Substitutions in a minibinder against a Fulvivirga acyl carrier protein

The target was an acyl carrier protein from Fulvivirga, possibly one domain of a longer chain. All structures and binding effects described here were inferred by computation, not observed in experiments.

Target sequence: MEVENTRQIIQVLKRLIASEQNLALENIQDHNSFFDLGLDSISAVYLMELAENELNIKLTPLDFWDYPTIAQFAEYIFNQNFKR

Starting binder, 93 residues: SREIIERAREAGERIRERFAPGGGRLARHIRYIIEFLIFILEELIEWGEDELAERIAEALERVESVEDFLEVAKAAIDAYAEVREERRRRAAQ

Predicted structure:
């Protein structure tokens, strides 16, 4: 996947969360924390697995604790993997 | 030590073989979680948290179901996160 900005990653994360947590996409906001959306340690690991596969990247186990909102995590992913 | 890591890898393979013998999505998910746990165990051992690492390996060896595996994995990840957070606080002082 060609990623040009953080917003594209935000949309990927929102879609994955909506699908896996059975949430309506419109109820998921950029500033939401993963914890507030009902993810726990094991569901966050699964989200990371799905994100790695879709974005063709590698994540470390604790990235979502350091960057706990969708926007923060997406910005981190972009800066580490796609920003020039 | 390496013995703890080797025990965890063997337990993980037994879990995958027992509960996802045909491969597929469940087998890939189990393998992903196991590699995540191995990373955690290596860090705990490096930090001198061998007793916690030992307890995690023992728990993996006792897994009787996929649900049990996921509960063990969650507990291990939560415990690791707590140790990491404590270490970061000490480093910041």

The target's site was largely helical, with nonpolar and aromatic side chains (Ile42, Val45, Tyr46, Met48, Trp65, and Pro61 and Leu62 in a loop) alongside Ser41 and the acidic Asp40, Glu49, Glu52 and Asp66. The starting binder met it with helix 2, from His29 to Phe39, and helix 4, from Lys74 to Arg88. Each variant was made from the running best and compared with it.

Variant 1. On this prediction, changing the binder's tyrosine 32 to lysine would make binding weaker. In helix 2, Tyr32 had rested against the target's Val45, Glu49 and Glu52 and hydrogen-bonded to Glu52. Lysine formed a salt bridge with Glu52 but left Val45 and came near the target's like-charged Lys58, while the binder's His29 lost its hydrogen bond to Glu49. The ion pair apparently could not replace the ring.

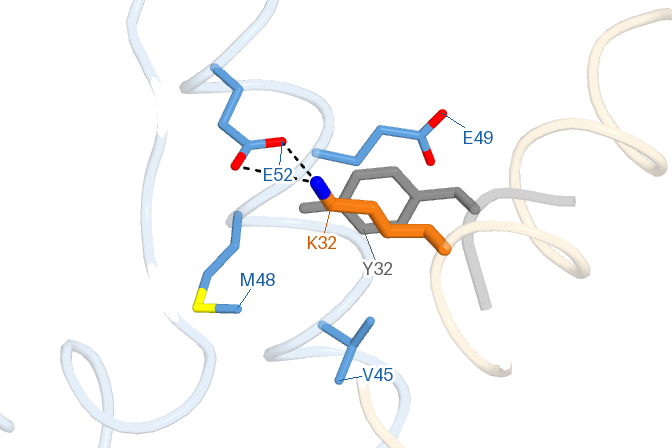
Tyrosine 32 to lysine beside Val45, Met48, Glu49 and Glu52, with the old side chain gray, the new one orange and target residues blue. Throughout, dashed lines are the polar contacts of just the one model drawn; the text goes by what most predictions agree on, which may be fewer bonds.

Variant 2. With histidine 29 changed to phenylalanine, the binder was predicted to outperform the running best. This helix 2 position kept its packing on the target's Tyr46 and gave up a hydrogen bond to Glu49. A nonpolar ring probably suited the surface beside Tyr46 better than a polar one. Phe29 was carried forward.

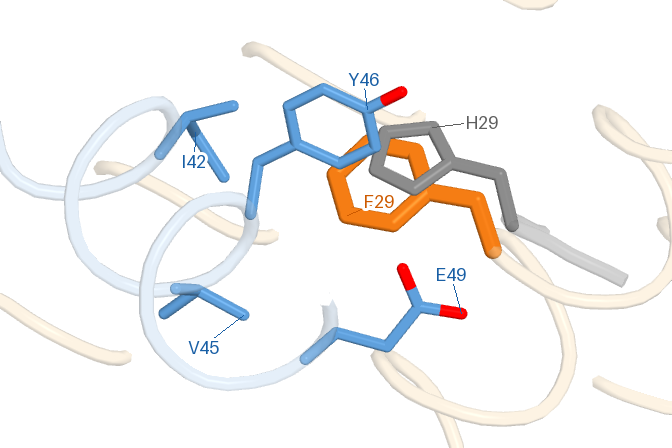
Histidine 29 to phenylalanine, with the target's Ile42, Val45, Tyr46 and Glu49.

Variant 3. In the model, arginine 25 to phenylalanine appeared to compromise binding severely. Arg25, early in helix 2, had packed against and hydrogen-bonded to the target's Tyr46 and formed a salt bridge with Glu49. Phenylalanine retained only the packing. A bulky, greasy ring may have fitted poorly at this edge of the site, though the contacts alone did not establish the cause.

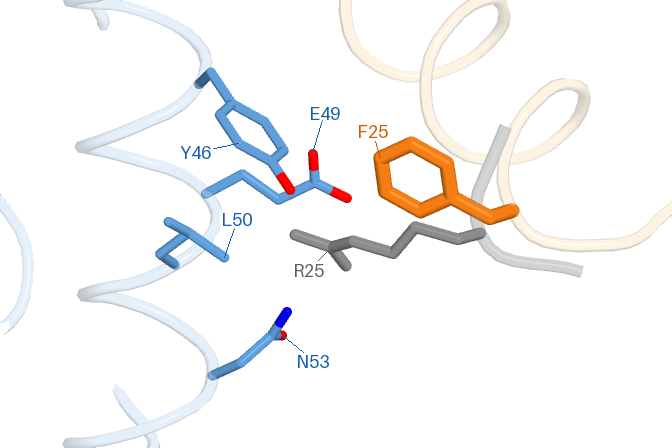
Arginine 25 to phenylalanine, near Tyr46, Glu49, Leu50 and Asn53 of the target.

Variant 4. Changing phenylalanine 36 to glutamate was expected to weaken binding. From helix 2, Phe36 had covered the target's Val45, Met48 and Pro61. Glutamate kept Pro61 and reached Leu62, hydrogen-bonding to its backbone, but abandoned Val45 and Met48. Leu62 also exchanged the binder's Arg84 for Ile40 as a neighbor. Placing a charge on this nonpolar patch likely cost more than the hydrogen bond returned.

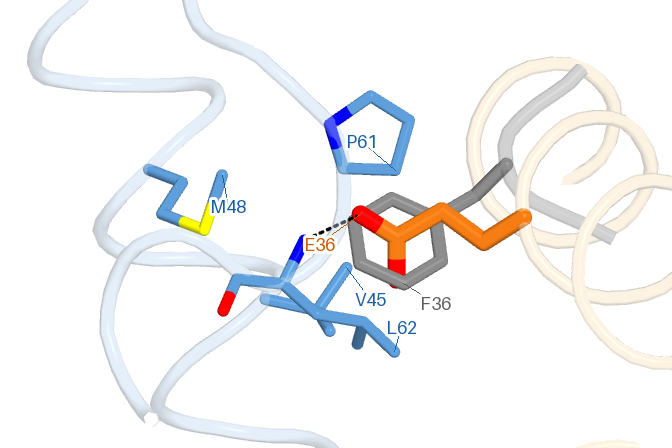
Phenylalanine 36 to glutamate, with target residues Val45, Met48, Pro61 and Leu62.

Variant 5. With tyrosine 32 changed to arginine, the binder fell short of the running best in the prediction. Arginine touched the target's Met48, paired with Glu52 and hydrogen-bonded to the Leu59 backbone, but lost the packing on Val45, Glu49 and Glu52. As with lysine, a flexible cation seemed a poor substitute for a broad ring, even beside acidic residues.

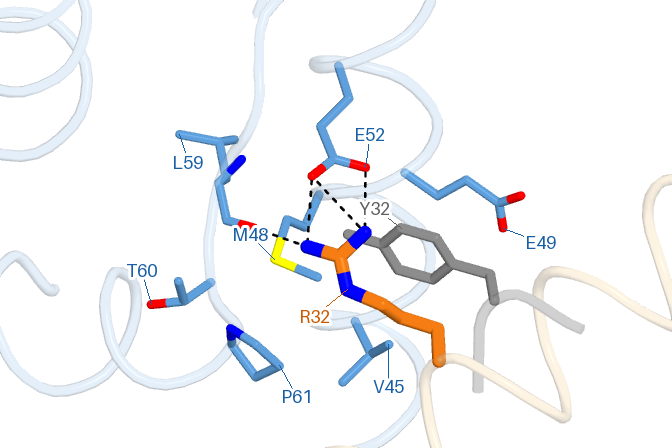
Tyrosine 32 to arginine, among the target's Val45, Met48, Glu49, Glu52, Leu59 and Pro61.

Variant 6. Leucine 70 to valine appeared to reduce predicted binding sharply. Either side chain, in helix 4, only grazed the target's Ile42. Elsewhere the binder's Ile33 gained Val45, while Phe36 lost Met48 and Lys74 lost Ile42. Valine is shorter and less favorable in helices, so it may have disturbed the binder's own packing.

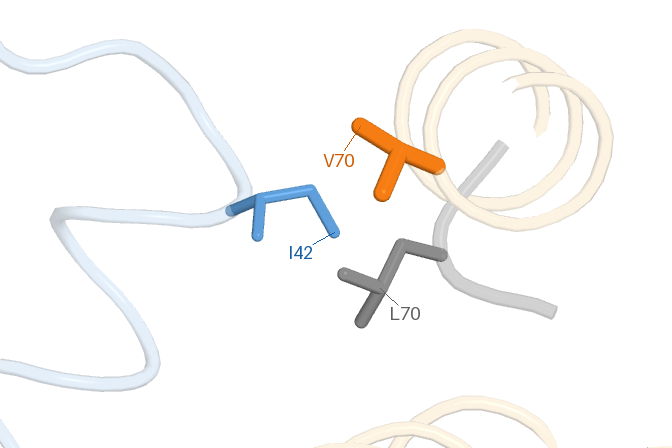
Leucine 70 to valine, beside the target's Ile42.

Variant 7. On this prediction, alanine 73 to aspartate would make binding much weaker. Ala73 in helix 4 had made only marginal contact with the target's Ile42, and the variant could not be placed reliably on the target. There were thus no new contacts to interpret, but a carboxylate might be hard to accommodate in a tight, nonpolar space.

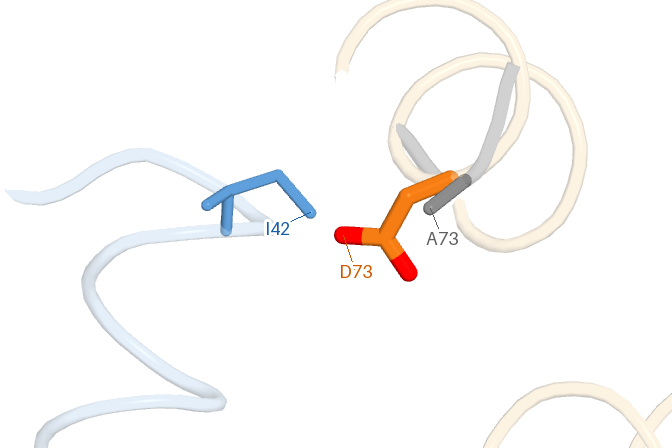
Alanine 73 to aspartate near the target's Ile42, with the variant laid onto the earlier design's pose.

Variant 8. With tyrosine 32 changed to phenylalanine, the modelled binder underperformed the running best. The ring kept its packing and added the target's Met48, but the hydrogen bond to Glu52 went with the hydroxyl. Nearby contacts shifted in both directions, and the binder's Arg25 lost its hydrogen bond to Tyr46. Together, the substitutions at position 32 suggested that both ring and hydroxyl mattered.

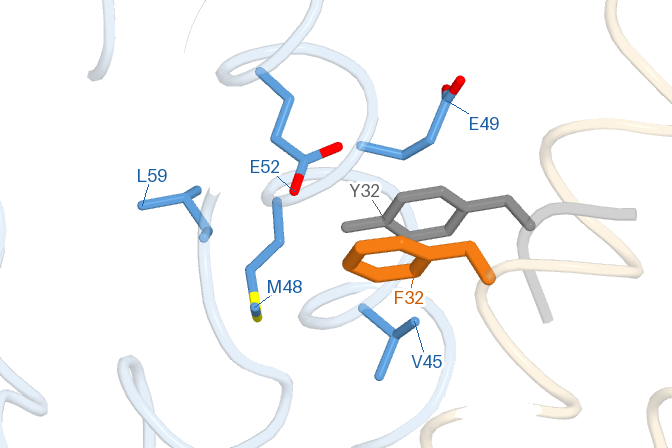
Tyrosine 32 to phenylalanine, with Val45, Met48, Glu49, Glu52 and Leu59 of the target.

Variant 9. Per the calculation, phenylalanine 39 to isoleucine appeared to be neutral. Both side chains reached from helix 2 to the target's Pro61, which the binder's Ile40 now touched too. Nonpolar contact seemed sufficient here without an aromatic ring. With no clear gain, Phe39 stayed.

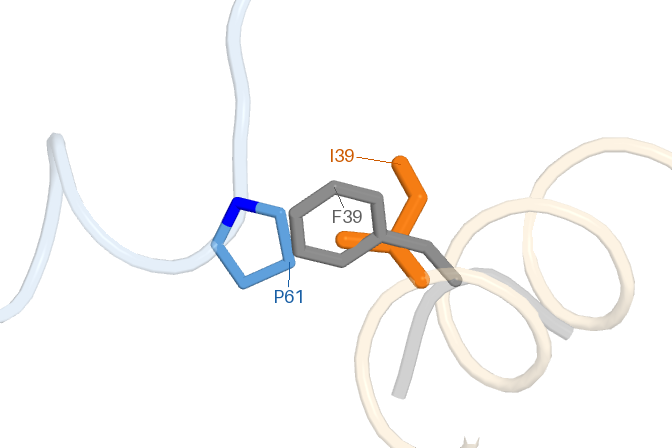
Phenylalanine 39 to isoleucine, against the target's Pro61.

Variant 10. Changing arginine 84 to threonine was predicted to loosen binding. Arg84 in helix 4 had leaned on the target's Leu62 and formed a salt bridge with Asp66. Threonine preserved the Leu62 contact but was too short, and lacked the charge, to pair with Asp66, which probably accounted for the decline.

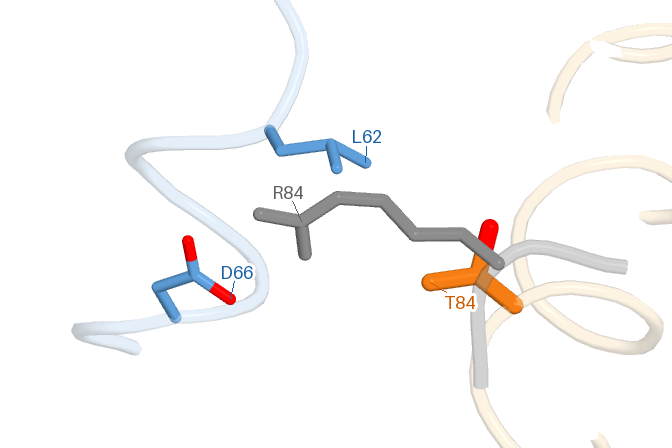
Arginine 84 to threonine, with the target's Leu62 and Asp66.

Variant 11. With isoleucine 33 changed to leucine, the binder was computed to surpass the running best. Ile33 in helix 2 had by then only brushed the target's Val45. Leucine settled against Ile42, and the binder's Phe29 gained Ile42 and Val45. Moving the side chain's branch point outward apparently let the helix fit this nonpolar patch more closely. Leu33 joined Phe29 in the running best.

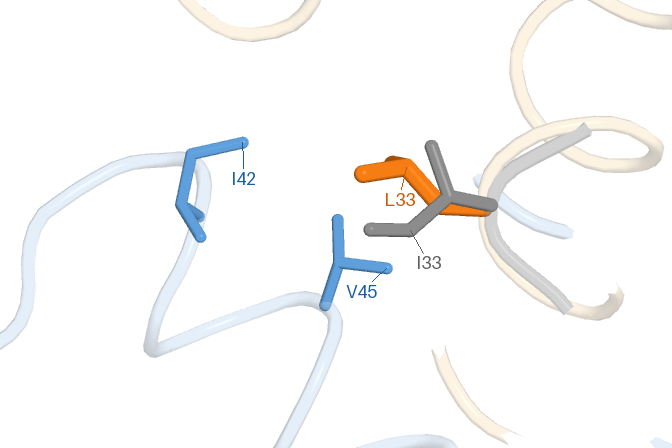
Isoleucine 33 to leucine, beside Ile42 and Val45 of the target.

Variant 12. Glutamate 58 to arginine appeared to leave predicted binding unchanged. This binder position lay in helix 3, and neither residue made lasting contact with the target. Positive charge so far from the acidic site seemed to offer nothing, and Glu58 was retained.

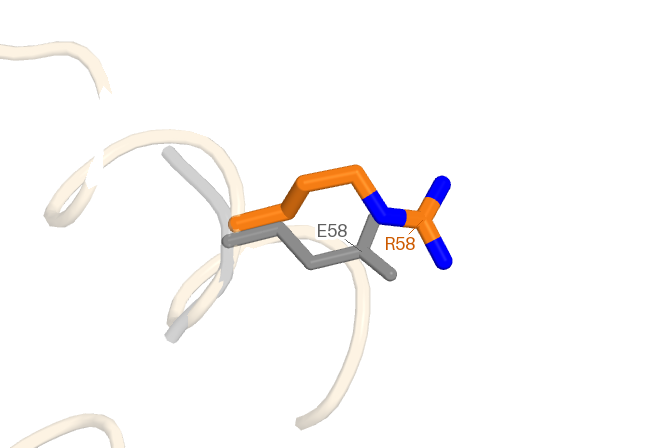
Glutamate 58 to arginine, with no target residue close enough to be drawn.

Variant 13. On this prediction, returning phenylalanine 29 to histidine would make binding weaker. Phe29 now spanned the target's Ile42, Val45, Tyr46 and Glu49. Histidine restored the hydrogen bond to Glu49 but let go of Ile42 and Val45. This agreed with variant 2 and suggested that nonpolar coverage was worth more here than the polar bond.

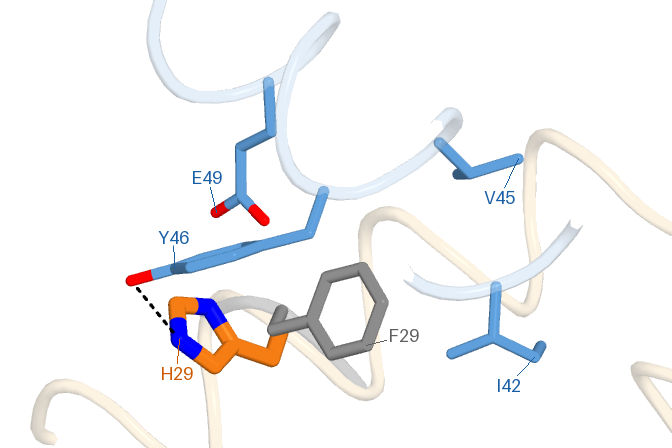
Phenylalanine 29 to histidine, with target residues Ile42, Val45, Tyr46 and Glu49.

Variant 14. With leucine 70 changed to glutamate, the binder was predicted to trail the running best. Contact with the target's Ile42 remained marginal, while the binder's Phe29 lost Val45 and Phe39 gained Leu62. Leu70 may have played a supporting role that neither replacement filled, although the contacts did not explain why valine had been the more damaging.

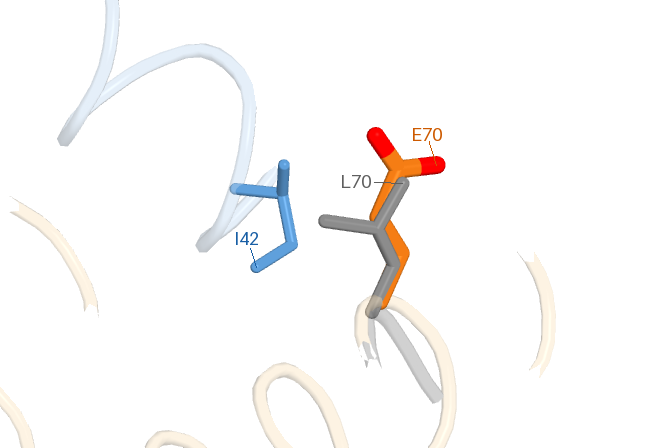
Leucine 70 to glutamate, near the target's Ile42.

Variant 15. In the model, arginine 25 to proline appeared to boost binding. By this stage Arg25 held only a hydrogen bond to the target's Tyr46. Proline made no persistent target contact, while the binder's distant Tyr80 gained Trp65. Proline often suits the first turn of a helix and may have stiffened the start of helix 2 without phenylalanine's bulk. Pro25 was carried forward.

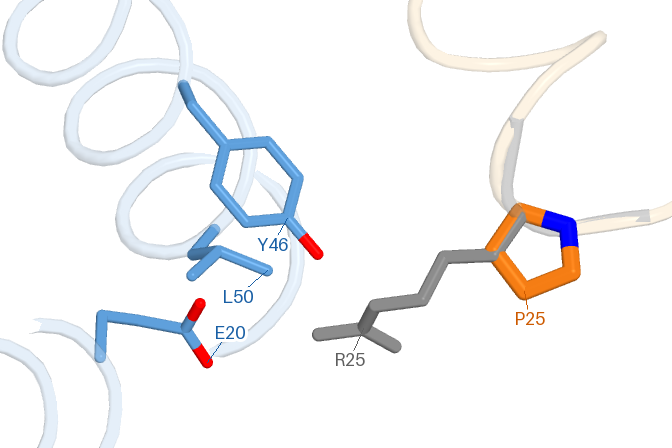
Arginine 25 to proline, with the target's Glu20, Tyr46 and Leu50.

Variant 16. Changing lysine 74 to alanine was expected to make little difference to binding. Lys74 in helix 4 had lain against the target's Asp40 and Ile42, and alanine kept only Ile42. The lysine had formed no salt bridge with Asp40, perhaps explaining why it was dispensable. The running best kept Lys74.

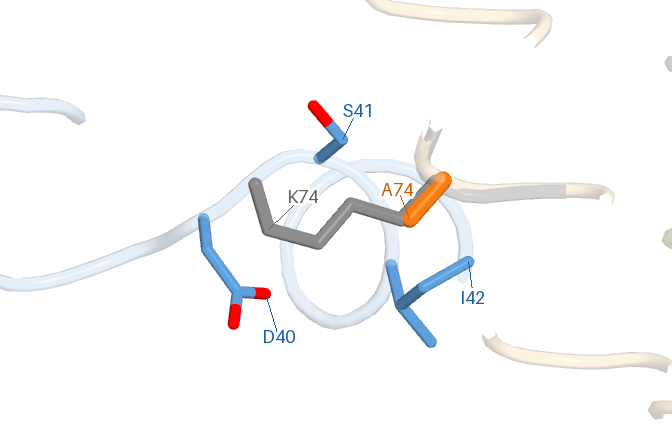
Lysine 74 to alanine, beside Asp40, Ser41 and Ile42 of the target.

Variant 17. With arginine 28 changed to alanine, the binder matched the running best in the prediction. Both residues, in helix 2, only skimmed the target's Glu49, and the binder's Ile40 slipped off Pro61 without evident cost. Merely lying near an acid seemed to contribute little. The substitution was not adopted.

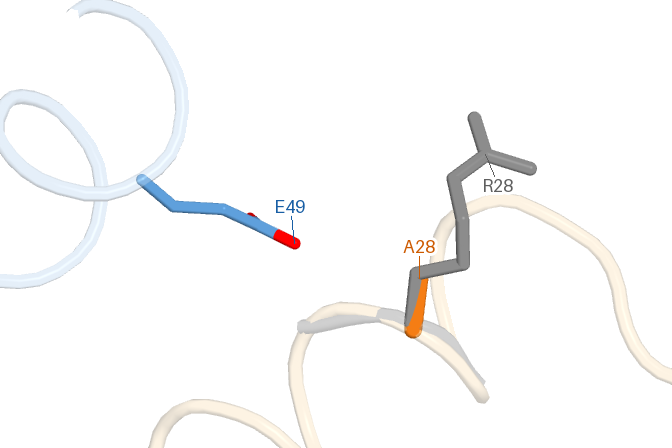
Arginine 28 to alanine, near the target's Glu49.

Variant 18. Per the calculation, phenylalanine 36 to methionine appeared to be neutral. Methionine kept the target's Val45 and Pro61, exchanging Met48 and Trp65 for Leu62. The binder's Ile40 and Tyr80 also moved onto Leu62 as Arg84 left it. Unlike glutamate, methionine preserved a large nonpolar surface, which seemed to be the main requirement. Phe36 remained.

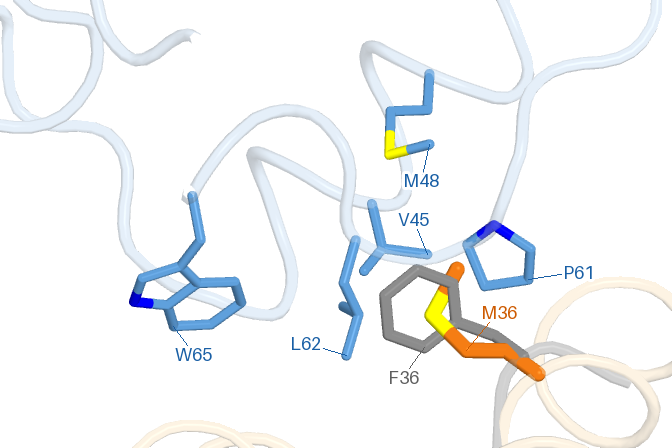
Phenylalanine 36 to methionine, among the target's Val45, Met48, Pro61, Leu62 and Trp65.

Variant 19. On this prediction, alanine 81 to isoleucine would make binding stronger. Both residues packed from helix 4 onto the target's Trp65, but isoleucine probably covered more of the indole ring. The binder's Leu33 also gained Val45, Tyr80 shifted from Trp65 to Leu62, and Ile40 left Pro61. Ile81 was kept.

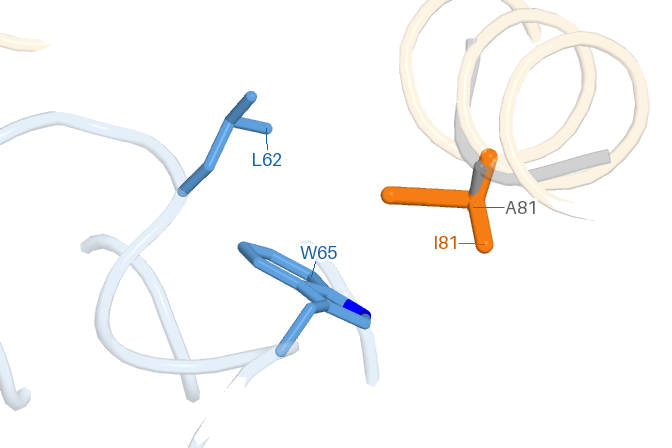
Alanine 81 to isoleucine, with the target's Leu62 and Trp65.

Variant 19 was the overall best, combining Pro25, Phe29, Leu33 and Ile81. It was predicted to bind far better than the starting design, with a confidently modelled interface.

Final binder: SREIIERAREAGERIRERFAPGGGPLARFIRYLIEFLIFILEELIEWGEDELAERIAEALERVESVEDFLEVAKAAIDAYIEVREERRRRAAQ

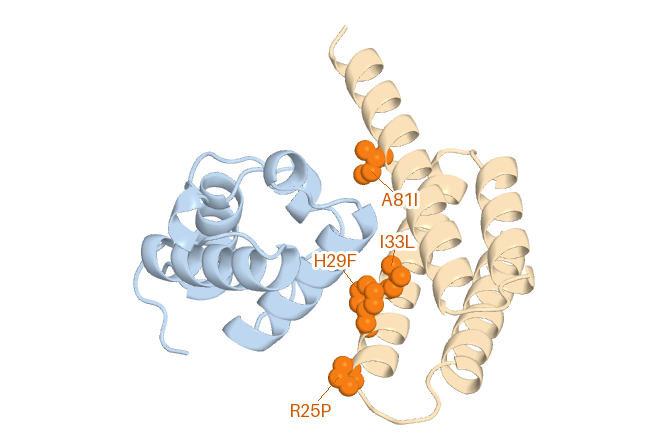
The final complex, with the target pale blue, the binder pale orange and side chains that differ from the start as orange spheres.

The predictions favored close nonpolar coverage of this acid-rimmed site. On binder helix 2, that meant Phe29 and Leu33 over the target's Ile42 and Val45, with Phe29 also meeting Tyr46. Position 36 needed a large nonpolar side chain against Val45 and Pro61, while position 39 accepted phenylalanine or isoleucine. On helix 4, isoleucine was preferred to alanine at position 81, facing Trp65. Ile77 and Tyr80 completed that surface but were never varied.

Among polar contacts, the predictions favored Tyr32, whose ring covered Val45 while its hydroxyl reached Glu52, and Arg84 paired with Asp66. The binder's Asp78 also hydrogen-bonded to Ser41 and Arg88 paired with Asp66, both untested. Positive charge at binder positions 28, 58 and 74 brought no clear benefit. At the margins, the models preferred Pro25, Leu70 and Ala73. They argued against phenylalanine at 25, histidine at 29, lysine, arginine or phenylalanine at 32, valine at 70, threonine at 84, and acidic side chains at 36, 70 or 73.